Reading a nanobody's interface with a cupin protein

The target is an (S)-ureidoglycine aminohydrolase cupin domain-containing protein from Betaproteobacteria, taken here as this sequence: MGIRIIKQSEDLQGLEAQGPVGRPLGEPVAQMCGVDVALAGAGSNDCGIWECTPGRFRRQIDNAEVMHILSGACTFTPEGGEPLQIAAGDTLFFPSHTVGVWEISETLRKVYVVFALR

The starting binder is a nanobody: EVQLVESGGGLVKPGGSLRLSCAASGFAVSDYNMAWFRQAPGKEREFVSAILDTGTIVYARSVKGRFTISRDNAKNSLYLQMNSLRAEDTAVYYCAATNSENTGIRKTDFRYWGQGTLVTVSS

A model of the two together, with the target as the first chain:
């Protein structure tokens, strides 16, 4: 059947550490953890839970990504654009090849789907 | 042109060791985040280990303490030393790379992939 259920995703414990963000912009250096949910036939697509502690960092996102914020708060400033304020309950729709700066102010947890656009 | 070519796979008995190599061209391994992933028969590709351009190293829980990732900038290569091998380590192992602006270790954070090298652990 292959159906995966993560009960109470906001409260999920035991996320696997993924290390510091790759391009921190000062202190504190944000730390990542998460879990990828393996679905048969996903190919280059991906989904799961991701969490990130406070910090400011640059990130390039090559694929499109839908994110639903379960907890926390941040801003994302796209390159050449204005800061976007983001909080728990928000759903984000990022086009492919988004580049910008994240500033996590409260530990952020999200459900995400990463997918390729043609 | 970025290319990654894995080697070093083979058949080994449980408890044994293998060293995988990944020769990179088209970029300097020190400038990219580099990783090993693996795919066992009938399973999805899963993270094994990464070494970031900053030198930070991450291991999956299932391999920590048994596997060691490293790179050699002069040879422009990535390595995975696998010790205390178990049957569940049987998989095709893939070398992966991405530029330093990608900050994660999810499979979708990596742009470039090799063709894989098979590791079989069986008695």
């Amino acid at each position: 059947m292959g159906i995966r259920i993560i009960k109470q995703s906001e409260d999920l414990q035991g996320l696997e550490a993924q290390g510091p963000v790759g391009r921190p912009l000062g202190e504190p250096v944000a730390q990542m953890c998460g879990v990828d949910v393996a679905l048969a036939g996903a190919g280059s697509n991906d989904c799961g839970i991701w969490e990130c502690t406070p910090g400011r960092f640059r990130r390039q996102i090559d694929n499109a990504e839908v994110m639903h914020i379960l907890s926390g708060a941040c801003t994302f400033t796209p390159e050449g654009g204005e800061p976007l304020q983001i909080a728990a309950g928000d759903t984000l729709f990022f086009p492919s090849h988004t580049v910008g700066v994240w500033e996590i102010s409260e530990t952020l947890r999200k459900v995400y789907v990463v997918f390729a656009l043609r | 042109e970025v290319q990654l070519v894995e080697s070093g796979g083979g058949l080994v008995k449980p408890g044994g060791s293998l060293r995988l190599s990944c020769a990179a061209s088209g970029f300097a391994v020190s400038d990219y985040n580099m990783a090993w992933f693996r795919q066992a028969p009938g399973k999805e590709r899963e993270f094994v280990s990464a070494i970031l351009d900053t030198g930070t190293i991450v291991y999956a829980r299932s391999v920590k303490g048994r596997f060691t990732i490293s790179r050699d900038n002069a040879k422009n290569s990535l390595y995975l030393q696998m010790n205390s091998l178990r049957a569940e380590d049987t998989a095709v192992y893939y070398c992966a790379a991405t530029n330093s602006e990608n900050t994660g270790i999810r499979k979708t954070d990596f742009r470039y992939w090799g063709q894989g090298t098979l590791v079989t652990v069986s008695s």

Both chains are numbered sequentially, not by an antibody scheme. The site spans target strands and loops, including the stretch from G14 to R23, a heavily charged segment from R58 to E65, and D46, Y112 and V114. The binder meets it mainly through CDR3, with help from CDR2 and the framework. All structures and binding outcomes here are computed predictions, not measurements.

Binder N102, in CDR3, hydrogen-bonds to target D62. How would you describe the impact of N102L on binding? Strongly negative, most likely. The mutant has no reliable modelled pose. Leucine cannot supply the side-chain hydrogen bond and probably makes a poor neighbor for a carboxylate.

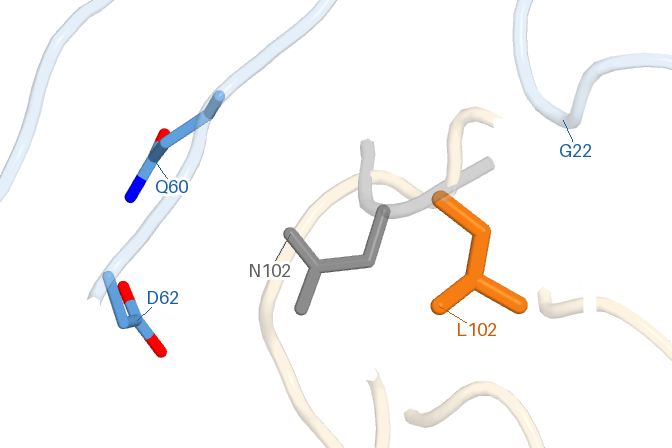
N102L near target G22, Q60 and D62, with the old side chain in gray, the new one in orange and target residues in blue. Each close-up shows one of several predicted models, with close polar atoms joined by dashes; the description keeps to bonds found in a majority of the models.

Binder I105, in CDR3, rests against target Q18. Does I105W improve recognition of the target? No, predicted recognition worsens. The binder's placement becomes uncertain, perhaps because the indole is too bulky to lie against this strand.

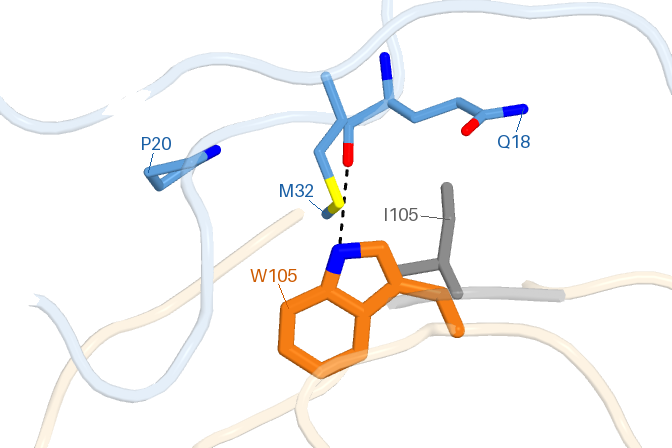
I105W with target Q18, P20 and M32.

Binder Y59, in CDR2, only grazes target E16. Had the binder carried Y59R, would it hold on more firmly? No, it is expected to hold far less firmly. No dependable pose emerges, and so faint an original contact does not explain the loss.

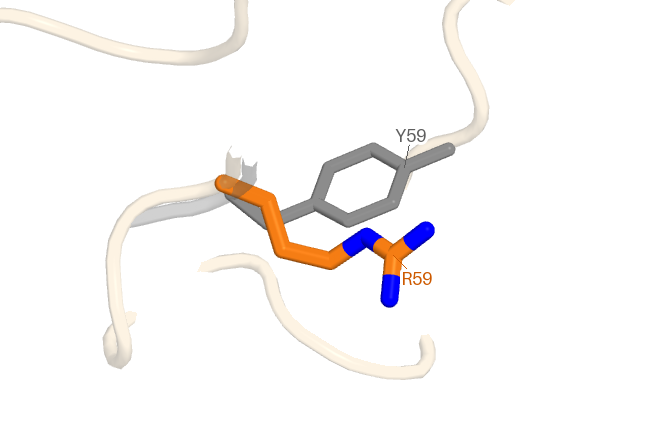
Y59R laid onto the earlier design's pose, with no target residue close enough to draw.

Binder S100, in CDR3, hydrogen-bonds to target R23. What is the impact of S100A on binding? Positive, by the prediction, and this mutant becomes the running best. Alanine only brushes R23. The hydrogen bond appears dispensable, although the contacts do not show why the change helps.

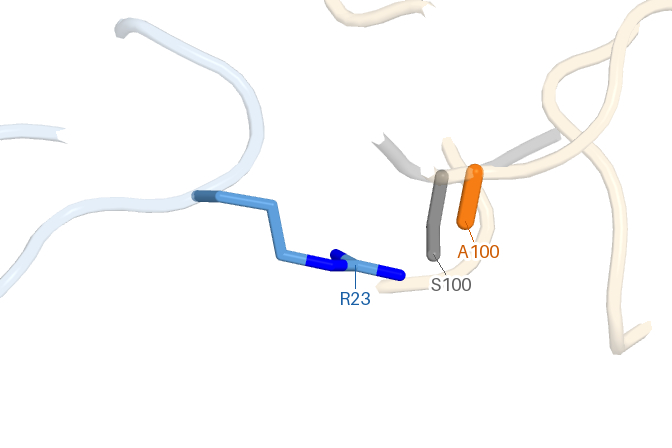
S100A beside target R23.

Binder T103, in CDR3, lies against target G22 and R23 and hydrogen-bonds to target R59. Does T103R confer better recognition? No, modelled recognition is far worse, with no trustworthy placement. A positive charge is plausibly unwelcome between these arginines.

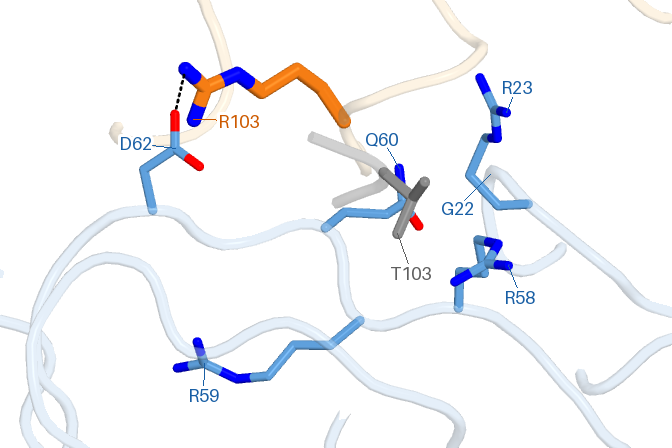
T103R among target G22, R23, R58 and R59.

With T103E replacing that same threonine beside target G22, R23 and R59, would the binder hold more firmly? No, far less firmly in the prediction, and again the pose is unresolved. Opposite charge is evidently not enough; the position may be too enclosed for a charged group of either sign.

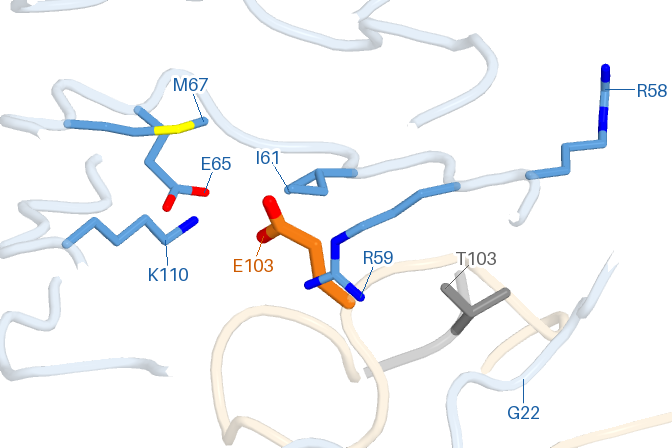
T103E laid onto the earlier design's pose, near target G22, R59, E65 and K110.

Binder R106, in CDR3, forms a salt bridge with target E65 and leans on target Y112, but sits near the target's positive R59 and K110. How would you describe the effect of R106Y on binding? Very negative, most likely. No convincing complex is predicted, which suggests that pairing with E65 outweighs the nearby repulsion.

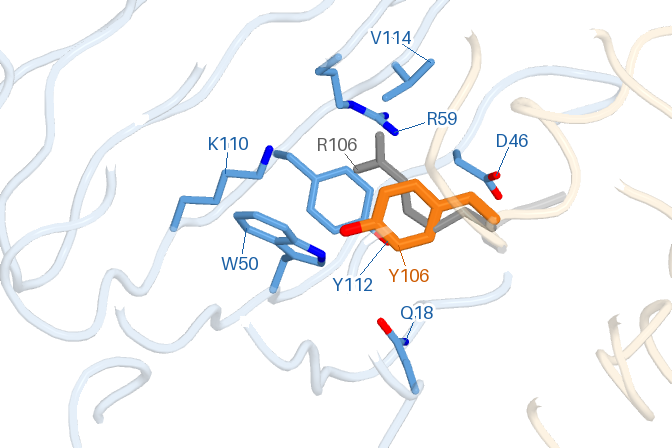
R106Y with target D46, R59, K110 and Y112.

Binder D53, in CDR2, makes a salt bridge with target R23. Does D53H improve recognition? No; computed recognition is essentially unaffected, and the mutation is not kept. Histidine settles against target G22 and hydrogen-bonds to its backbone, while binder T108 gains a hydrogen bond to target D46. These may offset the lost bridge.

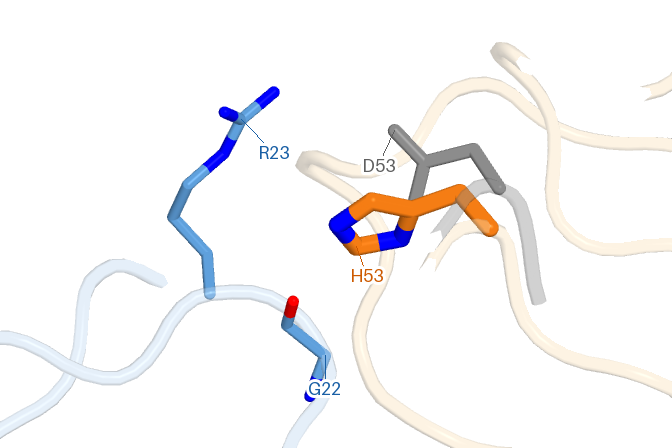
D53H beside target G22 and R23.

Binder R111, in CDR3, forms a salt bridge with target D62. Would R111H give a firmer hold? No, a weaker one is predicted. Histidine still touches D62 and hydrogen-bonds to it, but a mostly neutral ring probably cannot replace the attraction of a full charge.

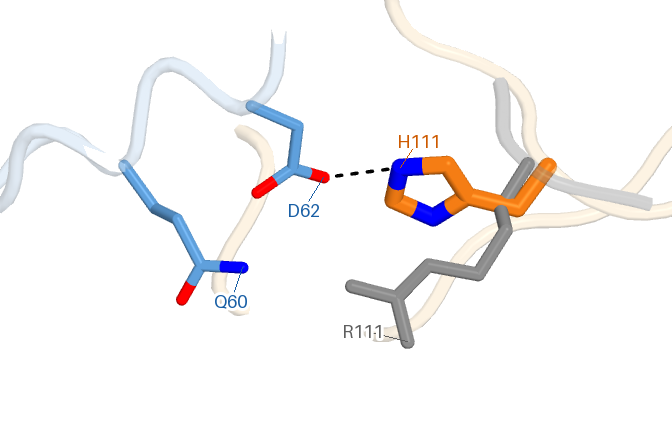
R111H near target Q60 and D62.

Binder E101, in CDR3, makes a salt bridge with target R58 and lies along target Q60, their backbones hydrogen-bonded. What impact does E101K have on binding? A large negative one, according to the model, which cannot place the mutant reliably. Lysine likely turns attraction to R58 into repulsion.

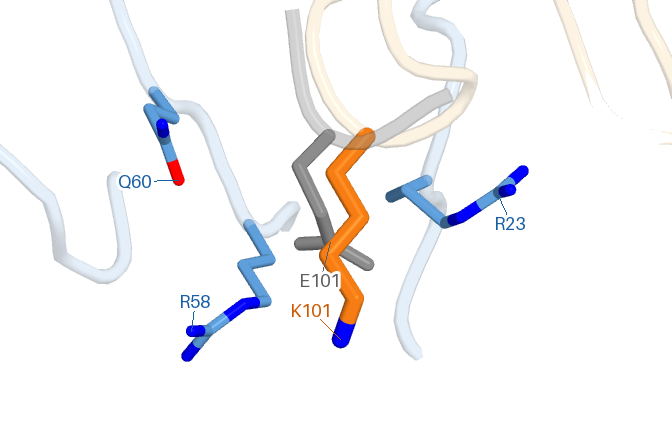
E101K laid onto the earlier design's pose, with target R23, R58 and Q60.

Return to binder R106, paired with target E65 and resting on target Y112. Does the smaller side chain of R106T improve recognition? No, predicted recognition falls sharply and the pose is uncertain. Threonine and tyrosine differ greatly in size, so the missing positive charge is the likelier common cause.

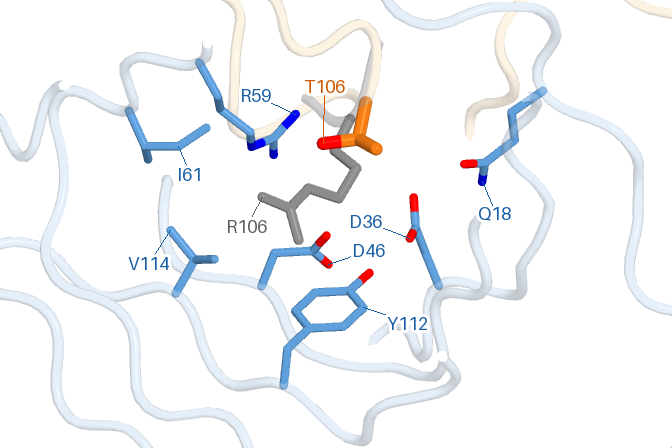
R106T with target D46, R59, Y112 and V114.

Binder T103 still touches target G22 and R23 and hydrogen-bonds to target R59. Had the binder carried T103W, would it hold more firmly? Yes, far more firmly in the prediction, and the mutation joins S100A in the running best. Tryptophan lies against target G22 and M32, hydrogen-bonds to the backbone of target P20, and bonds to R59 through its own backbone. Elsewhere, binder K107 trades packing for hydrogen bonds at target N45 and D46, and binder R61 loses its bond to target L15. The indole probably fills space that threonine leaves empty, offering a hydrogen-bond donor without the charge of arginine or glutamate.

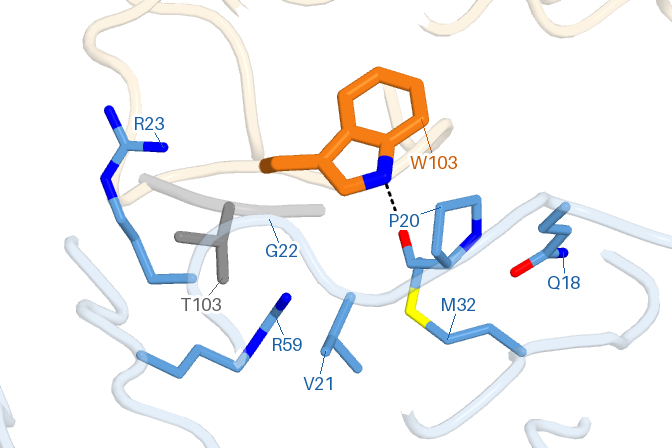
T103W among target P20, G22, M32 and R59.

Binder I105 sits against target Q18. How would you describe the impact of I105A on binding? Positive, the model suggests, and it is carried forward. Alanine keeps the Q18 contact. Binder N102 gains contacts with target R59 and Q60, and binder R61 regains its bond to target L15, though binder E44 leaves target L39 and A40. Given the tryptophan result at 105, a small residue may let the loop seat better.

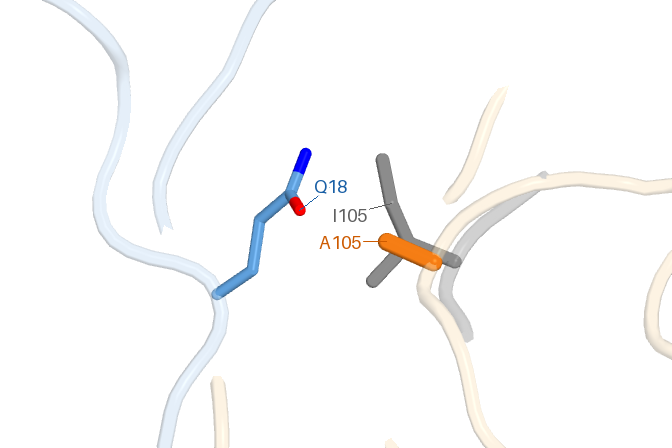
I105A beside target Q18.

In this running best, binder R106 retains its contacts with target E65 and Y112. Does R106F confer better recognition? No, computed recognition is much worse, and no credible pose is found. A ring could in principle stack on Y112, but like the other replacements it cannot form the salt bridge, which seems decisive.

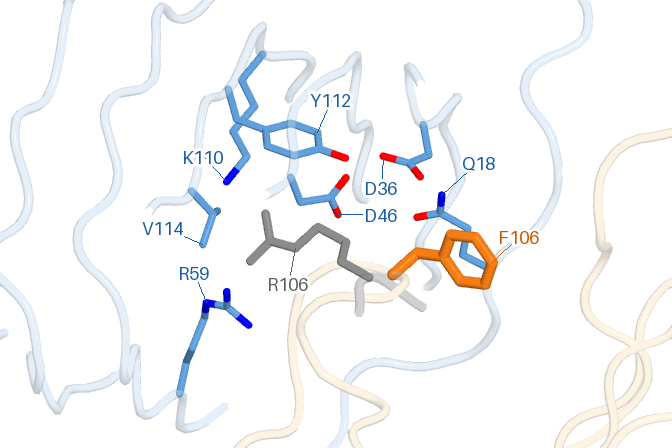
R106F with target D46, R59, K110 and Y112.

Binder D109, in CDR3, forms a salt bridge with target R59. Would the binder hold more firmly with D109I? No, it is predicted to hold far less firmly. Isoleucine merely skims target I61. Binder A100 and E101 lose touch with target R23, and binder N102 loses its backbone bond to R59, so the bridge may help position the whole loop.

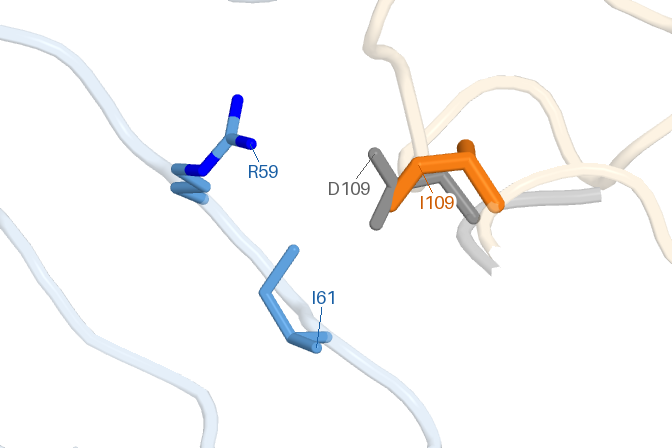
D109I near target R59 and I61.

Binder N33, in CDR1, has no lasting contact with the target. What is the impact of N33V on binding? Positive, as modelled, and it enters the running best. Valine makes no steady contact either, and binder T108 loses a backbone hydrogen bond to target N63. The contacts do not explain the gain; an effect within the nanobody is possible.

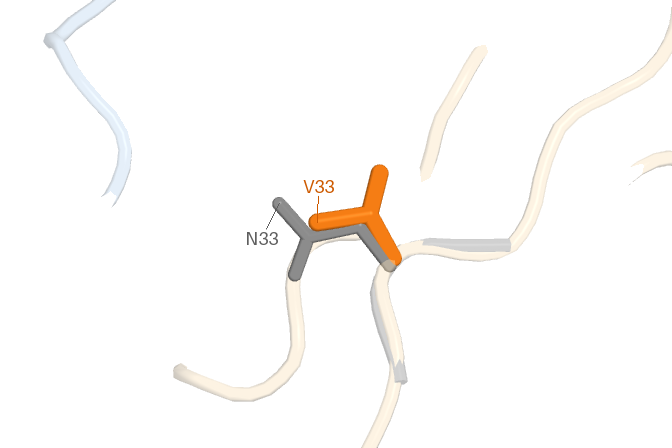
N33V, with no target residue close enough to draw.

Binder L52, in CDR2, lightly touches target P20. Does L52I improve recognition? No, predicted recognition worsens greatly. Isoleucine touches P20 just as lightly, leaving the loss unexplained, though branching nearer the backbone might disturb the loop.

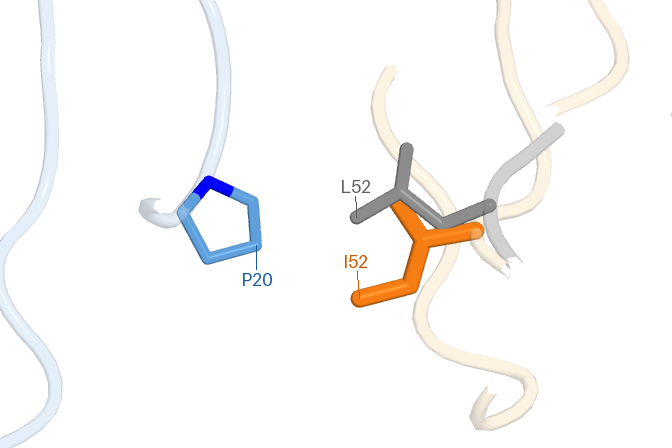
L52I beside target P20.

Binder A100 now rests against target G22 and R23. Would A100T make the hold firmer? No, it is expected to be about as firm as before, so alanine stays. Threonine keeps the R23 contact. Binder E44 gains a hydrogen bond to the backbone of target G43 while binder D53 loses its bridge to R23, changes that may cancel.

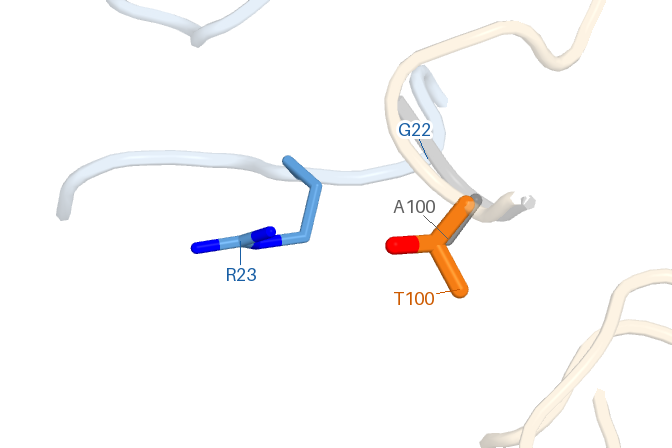
A100T beside target G22 and R23.

The best design overall is N33V+S100A+T103W+I105A, which ranks far above the start and has a confidently predicted interface: EVQLVESGGGLVKPGGSLRLSCAASGFAVSDYVMAWFRQAPGKEREFVSAILDTGTIVYARSVKGRFTISRDNAKNSLYLQMNSLRAEDTAVYYCAATNAENWGARKTDFRYWGQGTLVTVSS

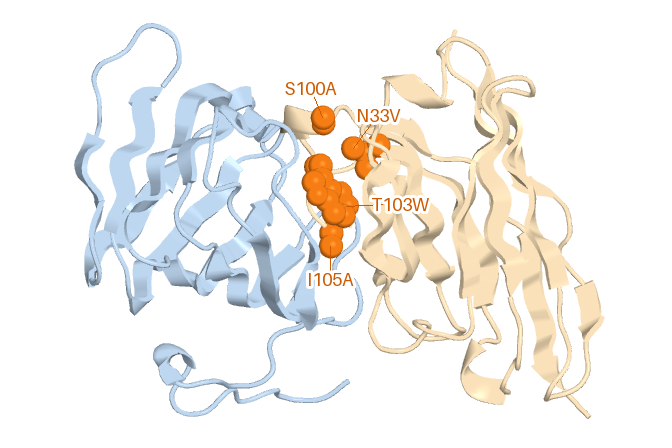
The final complex, with the target in pale blue, the binder in pale orange and side chains that differ from the start as orange spheres.

Against this target, the predictions favor a CDR3 that matches the site's charges: binder arginines at 106 and 111 for target E65 and D62, and binder D109 for target R59. They favor polar N102 over leucine beside target D62, and E101 over lysine, although its bridge to target R58 is absent from the final model. Shape matters too. Binder position 103 does best with a large, neutral indole against target P20 to G22 and M32, while 105 prefers alanine and 100 accepts alanine or threonine.

Outside CDR3, binder E44, T56, V58 and R61 add contacts whose worth is untested, and 53 tolerates aspartate or histidine. The predictions favor binder V33, L52 and Y59 despite their scant contact with the target. They disfavor charge at 103, bulk at 105, charge reversal at 101, and neutral replacements at 106, 109 and 111.